Student: The target is ribosomal protein S18 acetylase RimI from Cyclobacteriaceae.

Target sequence: MIDIIPANVEDLIHVQSIAHRTWPHTFGEILSPEQIRYMLNWMYSLETLEKQASDGYLFFLAEENGENLGFTGIEVNQEPGKTKIHKIYILPTAQGKGIGKKLIQAIKDIALENKQISLSLNVNKYNTGAIAFYEYLGFVNIKEEVIDIGNGYVMDDYVFELKL

Starting minibinder: NTAFLIYVAKVVKMLTKEQRKEYQKVLAKAQSEVKKAKSPEEREAKKAEAKKTVTDLLDAMEAQQ

In silico complex, binder last:
């Protein structure tokens, strides 16, 4: 049985671990190894994760029998009425168990109770598997963004939205 | 489980930084007790206890708002 649970501060090392174990699979054919390393070290340092949690991100883990299989990091009301899904990753070995759908459903329920009118997320435009998954769940591509992430790197993203 | 996650998200967003630190400490301790479970049945019982502990704390913190 897969449970969605709040992540505590001691769990942020597990969030970091899942990100490091997932990103090479997700982005290895999209981004250089150098860019992946840069982004993981910057975005998933424990200092960054702790600051995000302190600043209002809510982190949740997908857990089965004591094992952390995936996580999400969200921001309720990042813009008025919009909940932003900043982070959502599932271990490659745990894919196909409906974990992504369970995480999204939990986020939808949280957003609805907090009177939000939509969910939004960014997805790399070459991440075709994730795009197909979000479209299946009813997200719609509403715009493209090119995000300067420093050190000469960019992210080419679609912004996807699910109206609640 | 969903009702618990909804409540956590609702209350934690309104907490001060100091209250969030206390919430994190209580949550970590409660989740540590779940990890000590020796059977599936004990694990489910400890999960229910953890939810109650955290809910009681958040109730008290919300009442202070």
């Amino acid at each position: 049985m897969i449970d969605i649970i709040p992540a505590n501060v001691e769990d942020l090392i597990h969030v970091q671990s899942i990100a490091h174990r997932t990103w090479p699979h997700t982005f290895g054919e999209i981004l250089s190894p150098e860019q992946i390393r840069y982004m993981l070290n910057w975005m998933y340092s424990l200092e960054t994760l702790e600051k995000q949690a302190s600043d209002g991100y809510l982190f949740f883990l997908a857990e089965e029998n004591g094992e952390n299989l995936g996580f999400t990091g969200i921001e309720v009301n990042q813009e008025p009425g919009k909940t932003k899904i900043h982070k959502i990753y599932i271990l490659p070995t745990a894919q196909g168990k409906g974990i992504g759908k369970k995480l999204i459903q939990a986020i939808k329920d949280i957003a609805l109770e907090n009177k939000q009118i939509s969910l939004s997320l960014n997805v790399n435009k070459y991440n075709t598997g994730a795009i197909a998954f979000y479209e299946y769940l009813g997200f719609v591509n509403i715009k493209e963004e090119v995000i300067d992430i420093g050190n000469g790197y960019v992210m080419d993203d679609y912004v996807f939205e699910l109206k609640l | 489980n969903t009702a618990f996650l909804i409540y956590v998200a609702k209350v934690v967003k309104m907490l001060t930084k100091e209250q969030r630190k206390e919430y994190q400490k209580v949550l970590a301790k409660a989740q540590s007790e779940v990890k000590k479970a020796k059977s599936p049945e004990e694990r489910e019982a400890k999960k229910a206890e953890a939810k109650k502990t955290v809910t009681d704390l958040l109730d008290a913190m919300e009442a202070q708002q």

All structures and binding outcomes here are computed predictions, and none has been measured.

What happens with Q to I at position 31 of the binder?

Tutor: Predicted affinity is far lower. Q31, in the binder's second helix, hydrogen-bonds to the target's N8 and the backbone of its P6. Isoleucine's side chain can make neither bond, and the design has no reliable modelled placement on the target.

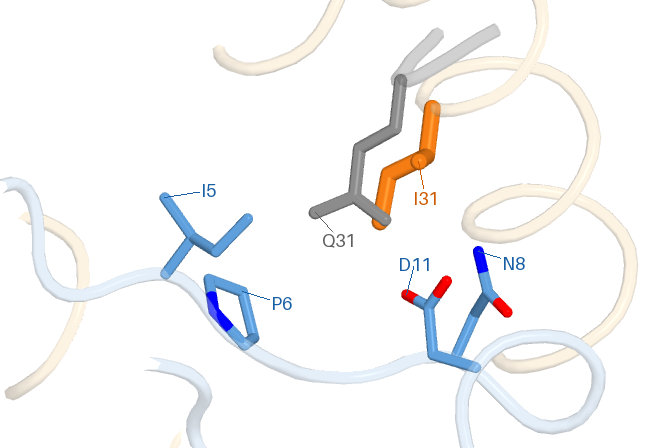
Q to I at position 31 near target P6 and N8, with the old side chain gray, the new one orange and target residues blue. The close-ups each come from a single predicted structure, whose polar contacts are dashed; the text follows the consensus of the predictions, so the two can differ.

Student: And Q to K at position 31?

Tutor: This is also a much poorer predicted binder, with no dependable docking. Lysine can donate hydrogen bonds, but glutamine's neutral amide both donates and accepts, which may suit this site better. The starting design remains the current lead.

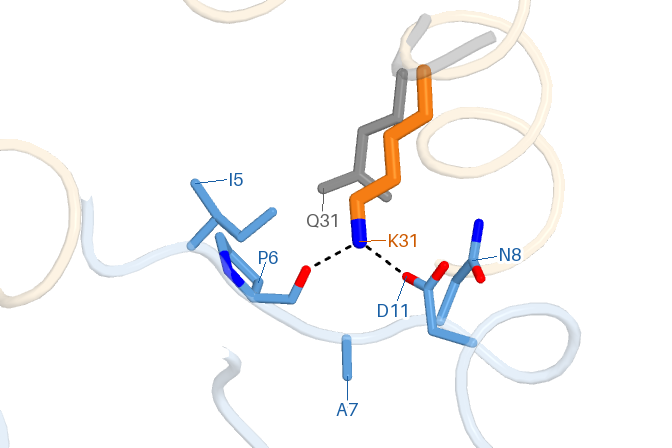
Q to K at position 31, beside target P6, A7 and N8.

Student: What about T to Y at position 2?

Tutor: Predicted affinity is much higher, and this becomes the current lead. In the binder's opening loop, T2 rests against the target's D109. Tyrosine instead reaches target I4, Q105 and A106, so its ring probably helps by covering more surface. Elsewhere, binder K47 gains a salt bridge to target E63, while binder N1 loses its hydrogen bond to the target's I4 backbone.

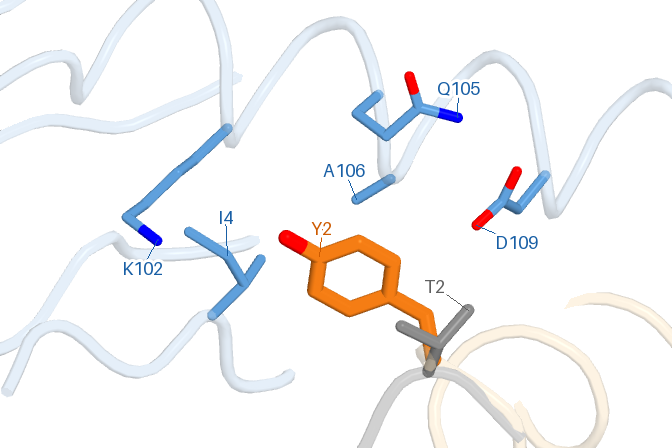
T to Y at position 2, among target I4, Q105, A106 and D109.

Student: With Y2 in place, how does A to L at position 50 fare?

Tutor: It is a poorer predicted binder. Neither residue at this third-helix position keeps contact with the target. Binder K13 gains a hydrogen bond to the target's V76 backbone and binder V8 loses contact with target P6, but these remote changes offer no clear explanation.

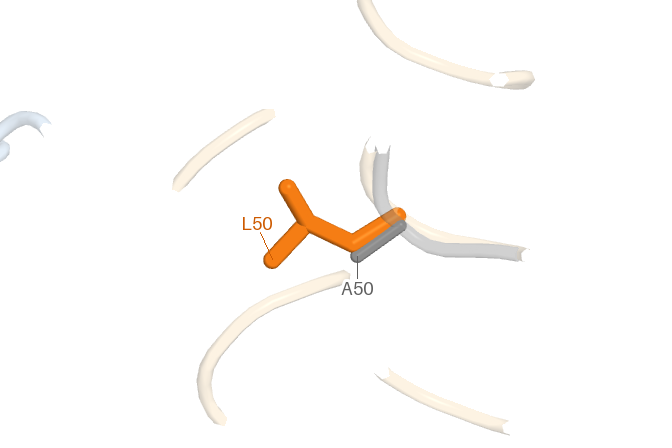
A to L at position 50, with no target residue near enough to draw.

Student: What does K to I at position 13 do?

Tutor: It gives far higher predicted affinity, so the current lead now carries Y2 and I13. From the first helix, K13 lies against target V76, whereas isoleucine touches both V76 and L58. A branched hydrocarbon plausibly suits these nonpolar neighbours better than a charged chain. Binder K17 and K35 also gain salt bridges to target D55 and D11 respectively, and binder R20 gains a hydrogen bond to the target's A53 backbone.

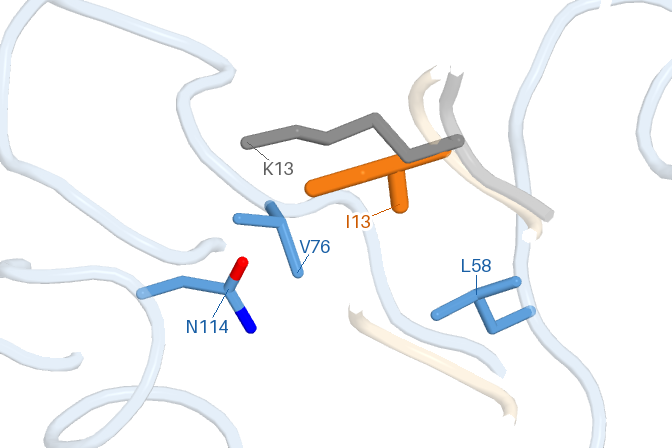
K to I at position 13, next to target L58 and V76.

Student: How about Y to L at position 2?

Tutor: Predicted affinity is lower. In the current lead, Y2 contacts target I4, Q105 and A106 and hydrogen-bonds to the backbone of K102. Leucine touches only A106 and D109. Like threonine, it seems to lack the reach of tyrosine's ring and hydroxyl, so Y2 stays.

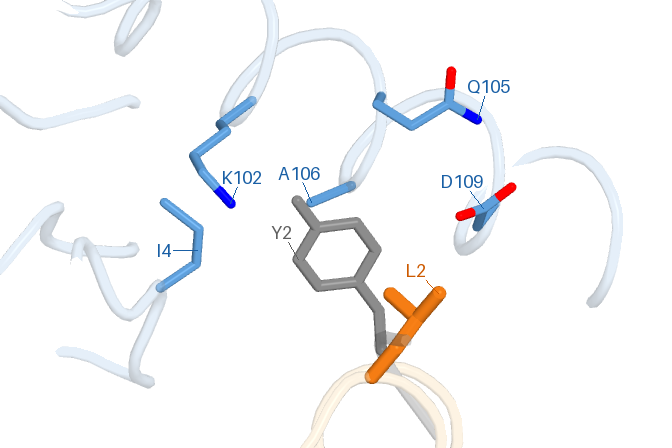
Y to L at position 2, near target I4, K102, Q105, A106 and D109.

Student: What comes of L to Y at position 27?

Tutor: The result is a far poorer predicted binder. L27, in the second helix, sits against target P6 and N8. Tyrosine keeps both, adds A7 and hydrogen-bonds to the P6 backbone. However, binder Q31 loses its own bond to that backbone, binder I6 leaves target I110, and the salt bridge from binder K35 to target D11 disappears. The larger ring may displace contacts worth more than those it adds.

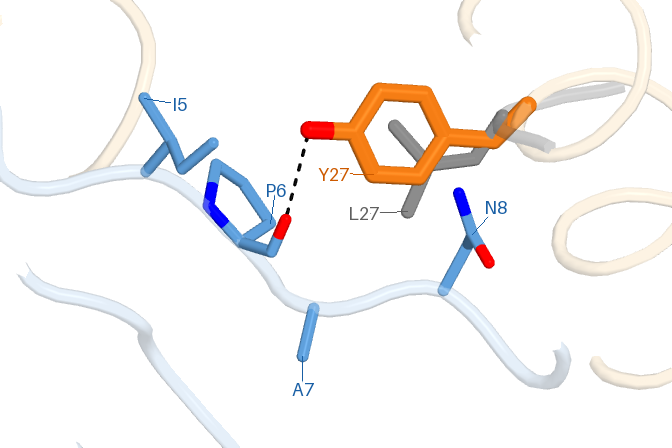
L to Y at position 27, alongside target P6, A7 and N8.

Student: And K to E at position 17?

Tutor: That swap leaves predicted affinity lower. K17, in the second helix, forms a salt bridge with target D55. Glutamate hydrogen-bonds to target S54 instead, and binder R20 loses its bond to the target's A53 backbone. Replacing a positive charge with a negative one near an aspartate is a likely cost.

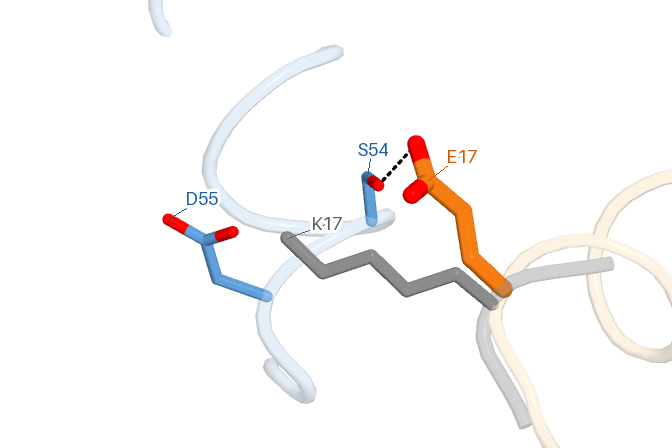
K to E at position 17, by target S54 and D55.

Student: What about R to A at position 43?

Tutor: Predicted affinity is about the same. R43, in the third helix, makes a salt bridge to target E63, while alanine has no lasting target contact. The bridge apparently contributes little, perhaps because water competes for both charges. The current lead keeps R43.

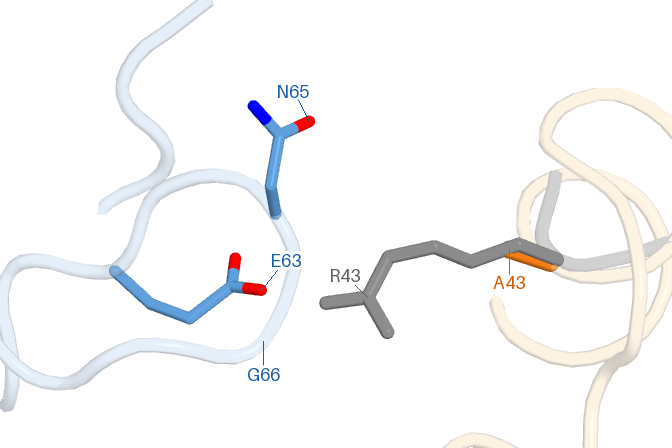
R to A at position 43, near target E63, N65 and G66.

Student: How does R to N at position 20 turn out?

Tutor: It makes a poorer predicted binder. From the second helix, R20 lies along target S54 and G56 and hydrogen-bonds to the backbone of A53. Asparagine holds none of these contacts, probably because it is too short.

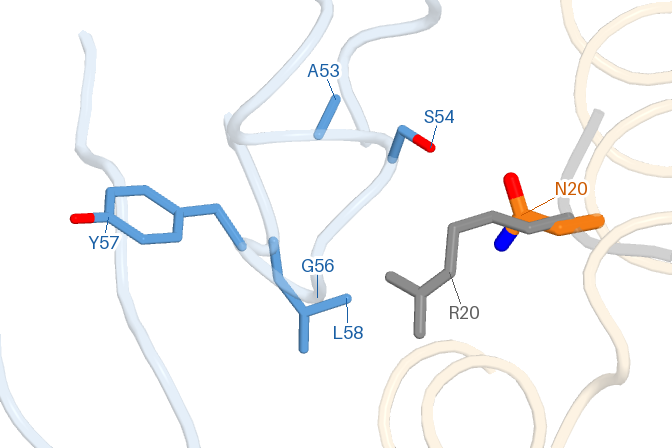
R to N at position 20, facing target A53, S54 and G56.

Student: What happens with A to N at position 9?

Tutor: Predicted affinity is much lower. A9, in the first helix, puts its methyl group against target I110. With asparagine, the model cannot settle on a convincing complex. A larger, polar group may fit badly on this nonpolar surface, where it would shed water with little in return.

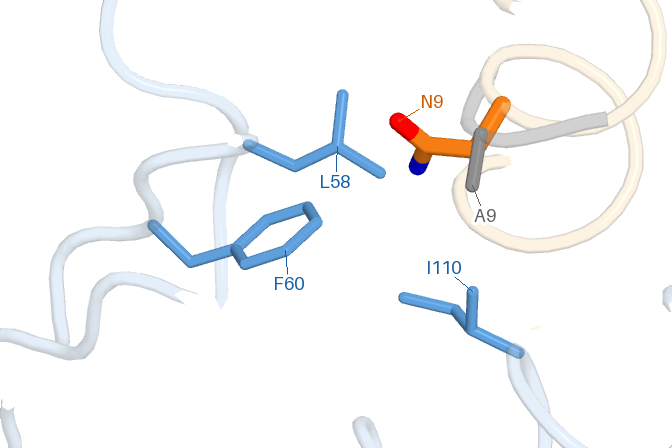
A to N at position 9, near target L58, F60 and I110.

Student: And Y to Q at position 23?

Tutor: This design is a far poorer predicted binder, without a trustworthy binding pose. Y23, in the second helix, only grazes target P6, so its target contacts don't explain the loss. The ring might support the binder's own fold, though that is conjecture.

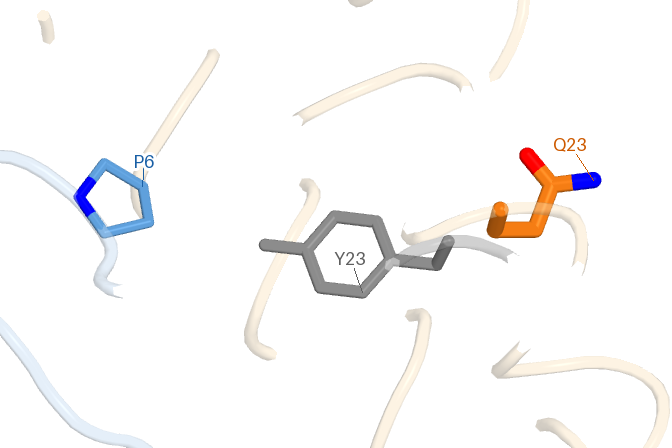
Y to Q at position 23, with target P6.

Student: What does Q to Y at position 31 give?

Tutor: A poorer predicted binder than the current lead. Tyrosine leans on target I5, giving up glutamine's hydrogen bonds to N8 and the P6 backbone, and binder R20 loses its bond to target A53. Isoleucine, lysine and tyrosine all fall short here, which suggests that the amide's particular bonding pattern matters.

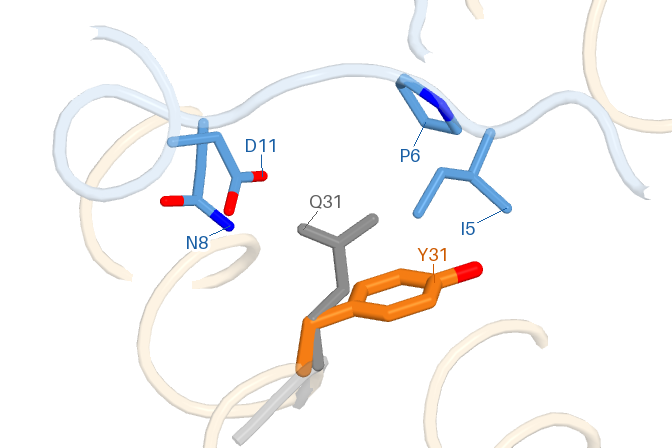
Q to Y at position 31, beside target I5, P6 and N8.

Student: How about L to Y at position 5?

Tutor: Predicted affinity is lower. L5, in the first helix, nestles against target I4, I5, P6 and F60. Tyrosine keeps I4 and F60 but trades I5 and P6 for A106, I110 and a hydrogen bond to D109. Meanwhile, binder Y2 loses target I4, K102 and Q105, suggesting that the two rings compete for room.

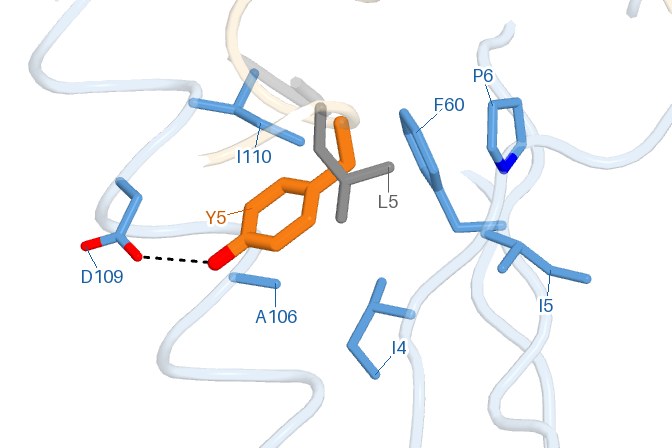
L to Y at position 5, among target I4, I5, P6, F60, D109 and I110.

Student: And R to Q at position 20?

Tutor: This too is a poorer predicted binder. Glutamine merely brushes target A53 and S54, losing arginine's hydrogen bond to the A53 backbone. Binder K17 gains hydrogen bonds to target S54, evidently without making up the difference. Together with asparagine, this points to a need for arginine's length, its charged tip, or both.

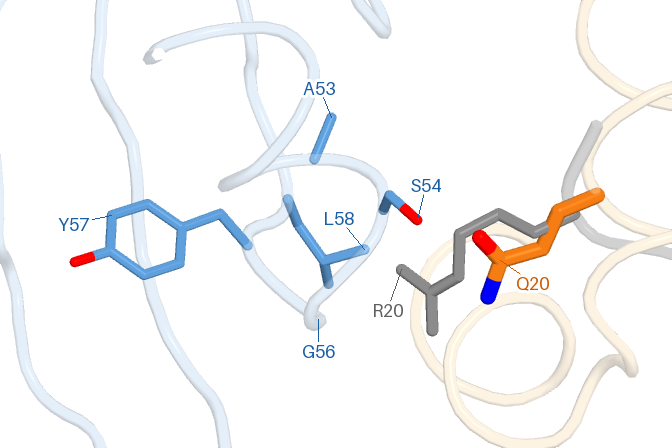
R to Q at position 20, facing target A53, S54 and G56.

Student: What about K to F at position 10?

Tutor: Predicted affinity is far lower. At this first-helix position, lysine and phenylalanine both only skim target E113 and N114. Binder R20 loses its bond to target A53, and binder R43 its bridge to target E63. A nonpolar ring may suit these polar neighbours badly, but the contacts don't account for so large a drop.

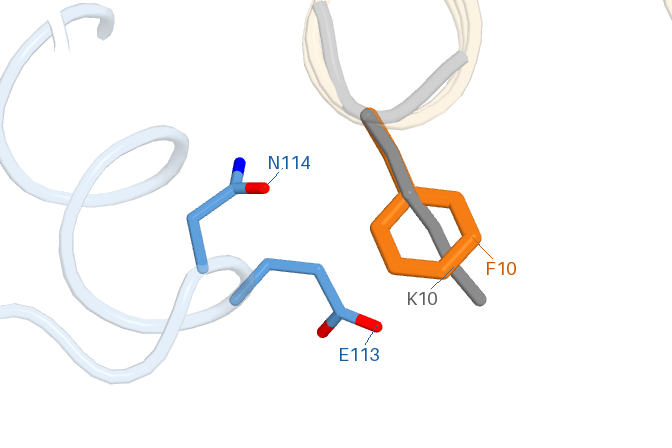
K to F at position 10, near target E113 and N114.

Student: How does I to A at position 6 fare?

Tutor: It is a better predicted binder, and A6 joins Y2 and I13 in the current lead. In the first helix, I6 touches target D109, I110 and E113, and alanine keeps the latter two. Binder Y2 now contacts target D109 and forms a backbone hydrogen bond with it, while binder L5 reaches target I110. The smaller side chain may let this end settle closer. That comes despite losing the bond from Y2 to target K102 and the bridge from binder K17 to target D55.

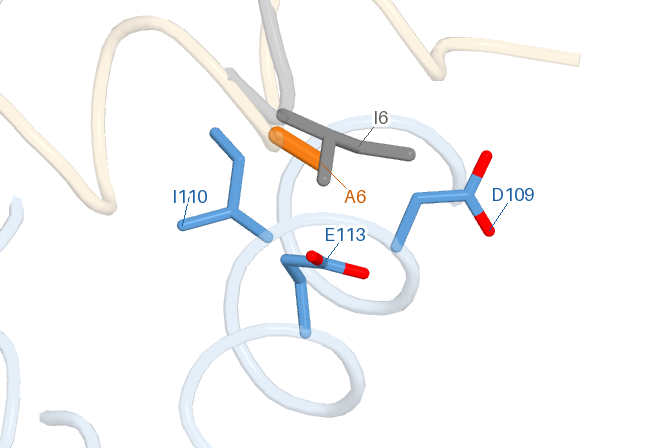
I to A at position 6, against target D109, I110 and E113.

Student: What comes of A to Y at position 9?

Tutor: Its predicted affinity is lower. Tyrosine keeps alanine's contact with target I110, adds P6 and L58, and hydrogen-bonds to the backbone of F59. Those gains don't explain the decline. Since asparagine also fares worse, the site may simply favor a small side chain.

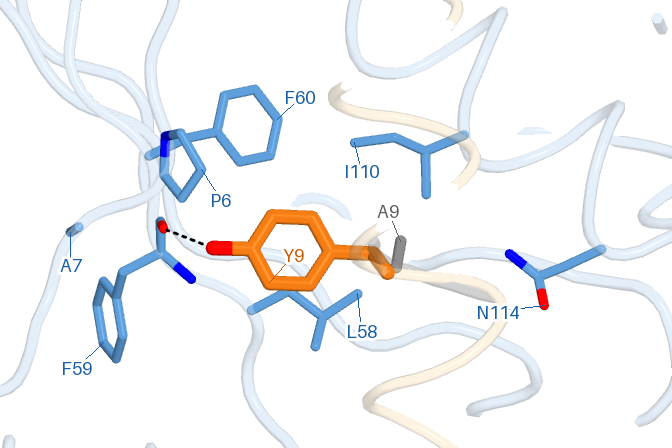
A to Y at position 9, among target P6, L58, F59 and I110.

Student: And K to E at position 10?

Tutor: That gives a poorer predicted binder. In the current lead, K10 lies against target E113 and forms a salt bridge with it. Glutamate puts a negative charge there instead, so repulsion probably replaces attraction. Phenylalanine also removes the positive charge, consistent with lysine being useful here.

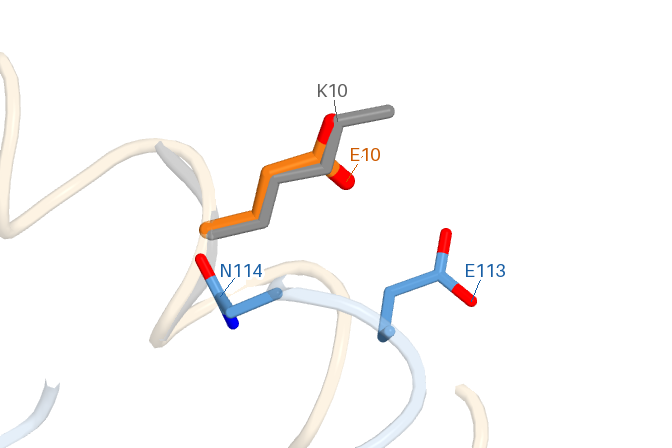
K to E at position 10, by target E113 and N114.

Student: Which design is best overall?

Tutor: The one carrying T to Y at position 2, K to I at position 13 and I to A at position 6. Its predicted affinity is far higher than the starting design's, and its interface is modelled with confidence.

Final sequence: NYAFLAYVAKVVIMLTKEQRKEYQKVLAKAQSEVKKAKSPEEREAKKAEAKKTVTDLLDAMEAQQ

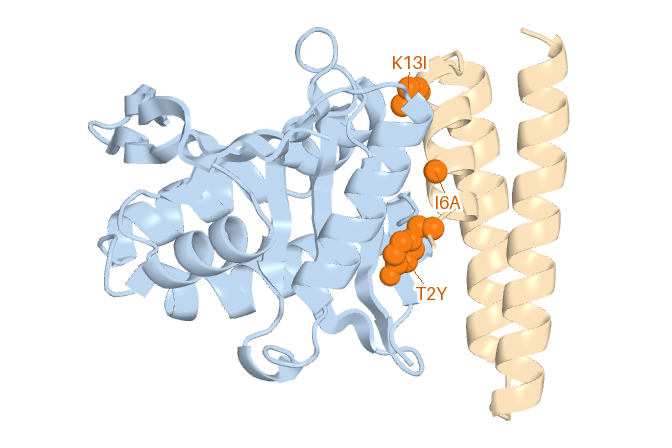
The whole final complex, with the target pale blue, the binder pale orange and the side chains that differ from the start as orange spheres.

Student: So what does this target want from a binder?

Tutor: The predictions favor a closely fitted nonpolar face on the binder's first helix: leucine at 5 against target I4, I5, P6 and F60, alanines at 6 and 9 against I110, and isoleucine at 13 against L58 and V76. Just ahead of that helix, they favor tyrosine at 2, spanning target I4, Q105, A106 and D109.

In the second helix, they favor leucine at 27 and glutamine at 31 beside target P6 and N8, arginine at 20 reaching the target's A53 backbone, and keeping tyrosine at 23. Lysine is preferred at binder positions 10 and 17, near target E113 and D55, whereas the salt bridge from position 43 seems dispensable.

They disfavor tyrosine at binder positions 5, 9, 27 and 31, asparagine at 9, phenylalanine at 10, leucine at 50, shorter amides at 20 and negative charge at 10 or 17. Above all, they argue against adding bulk that gains contacts by displacing those of its neighbours.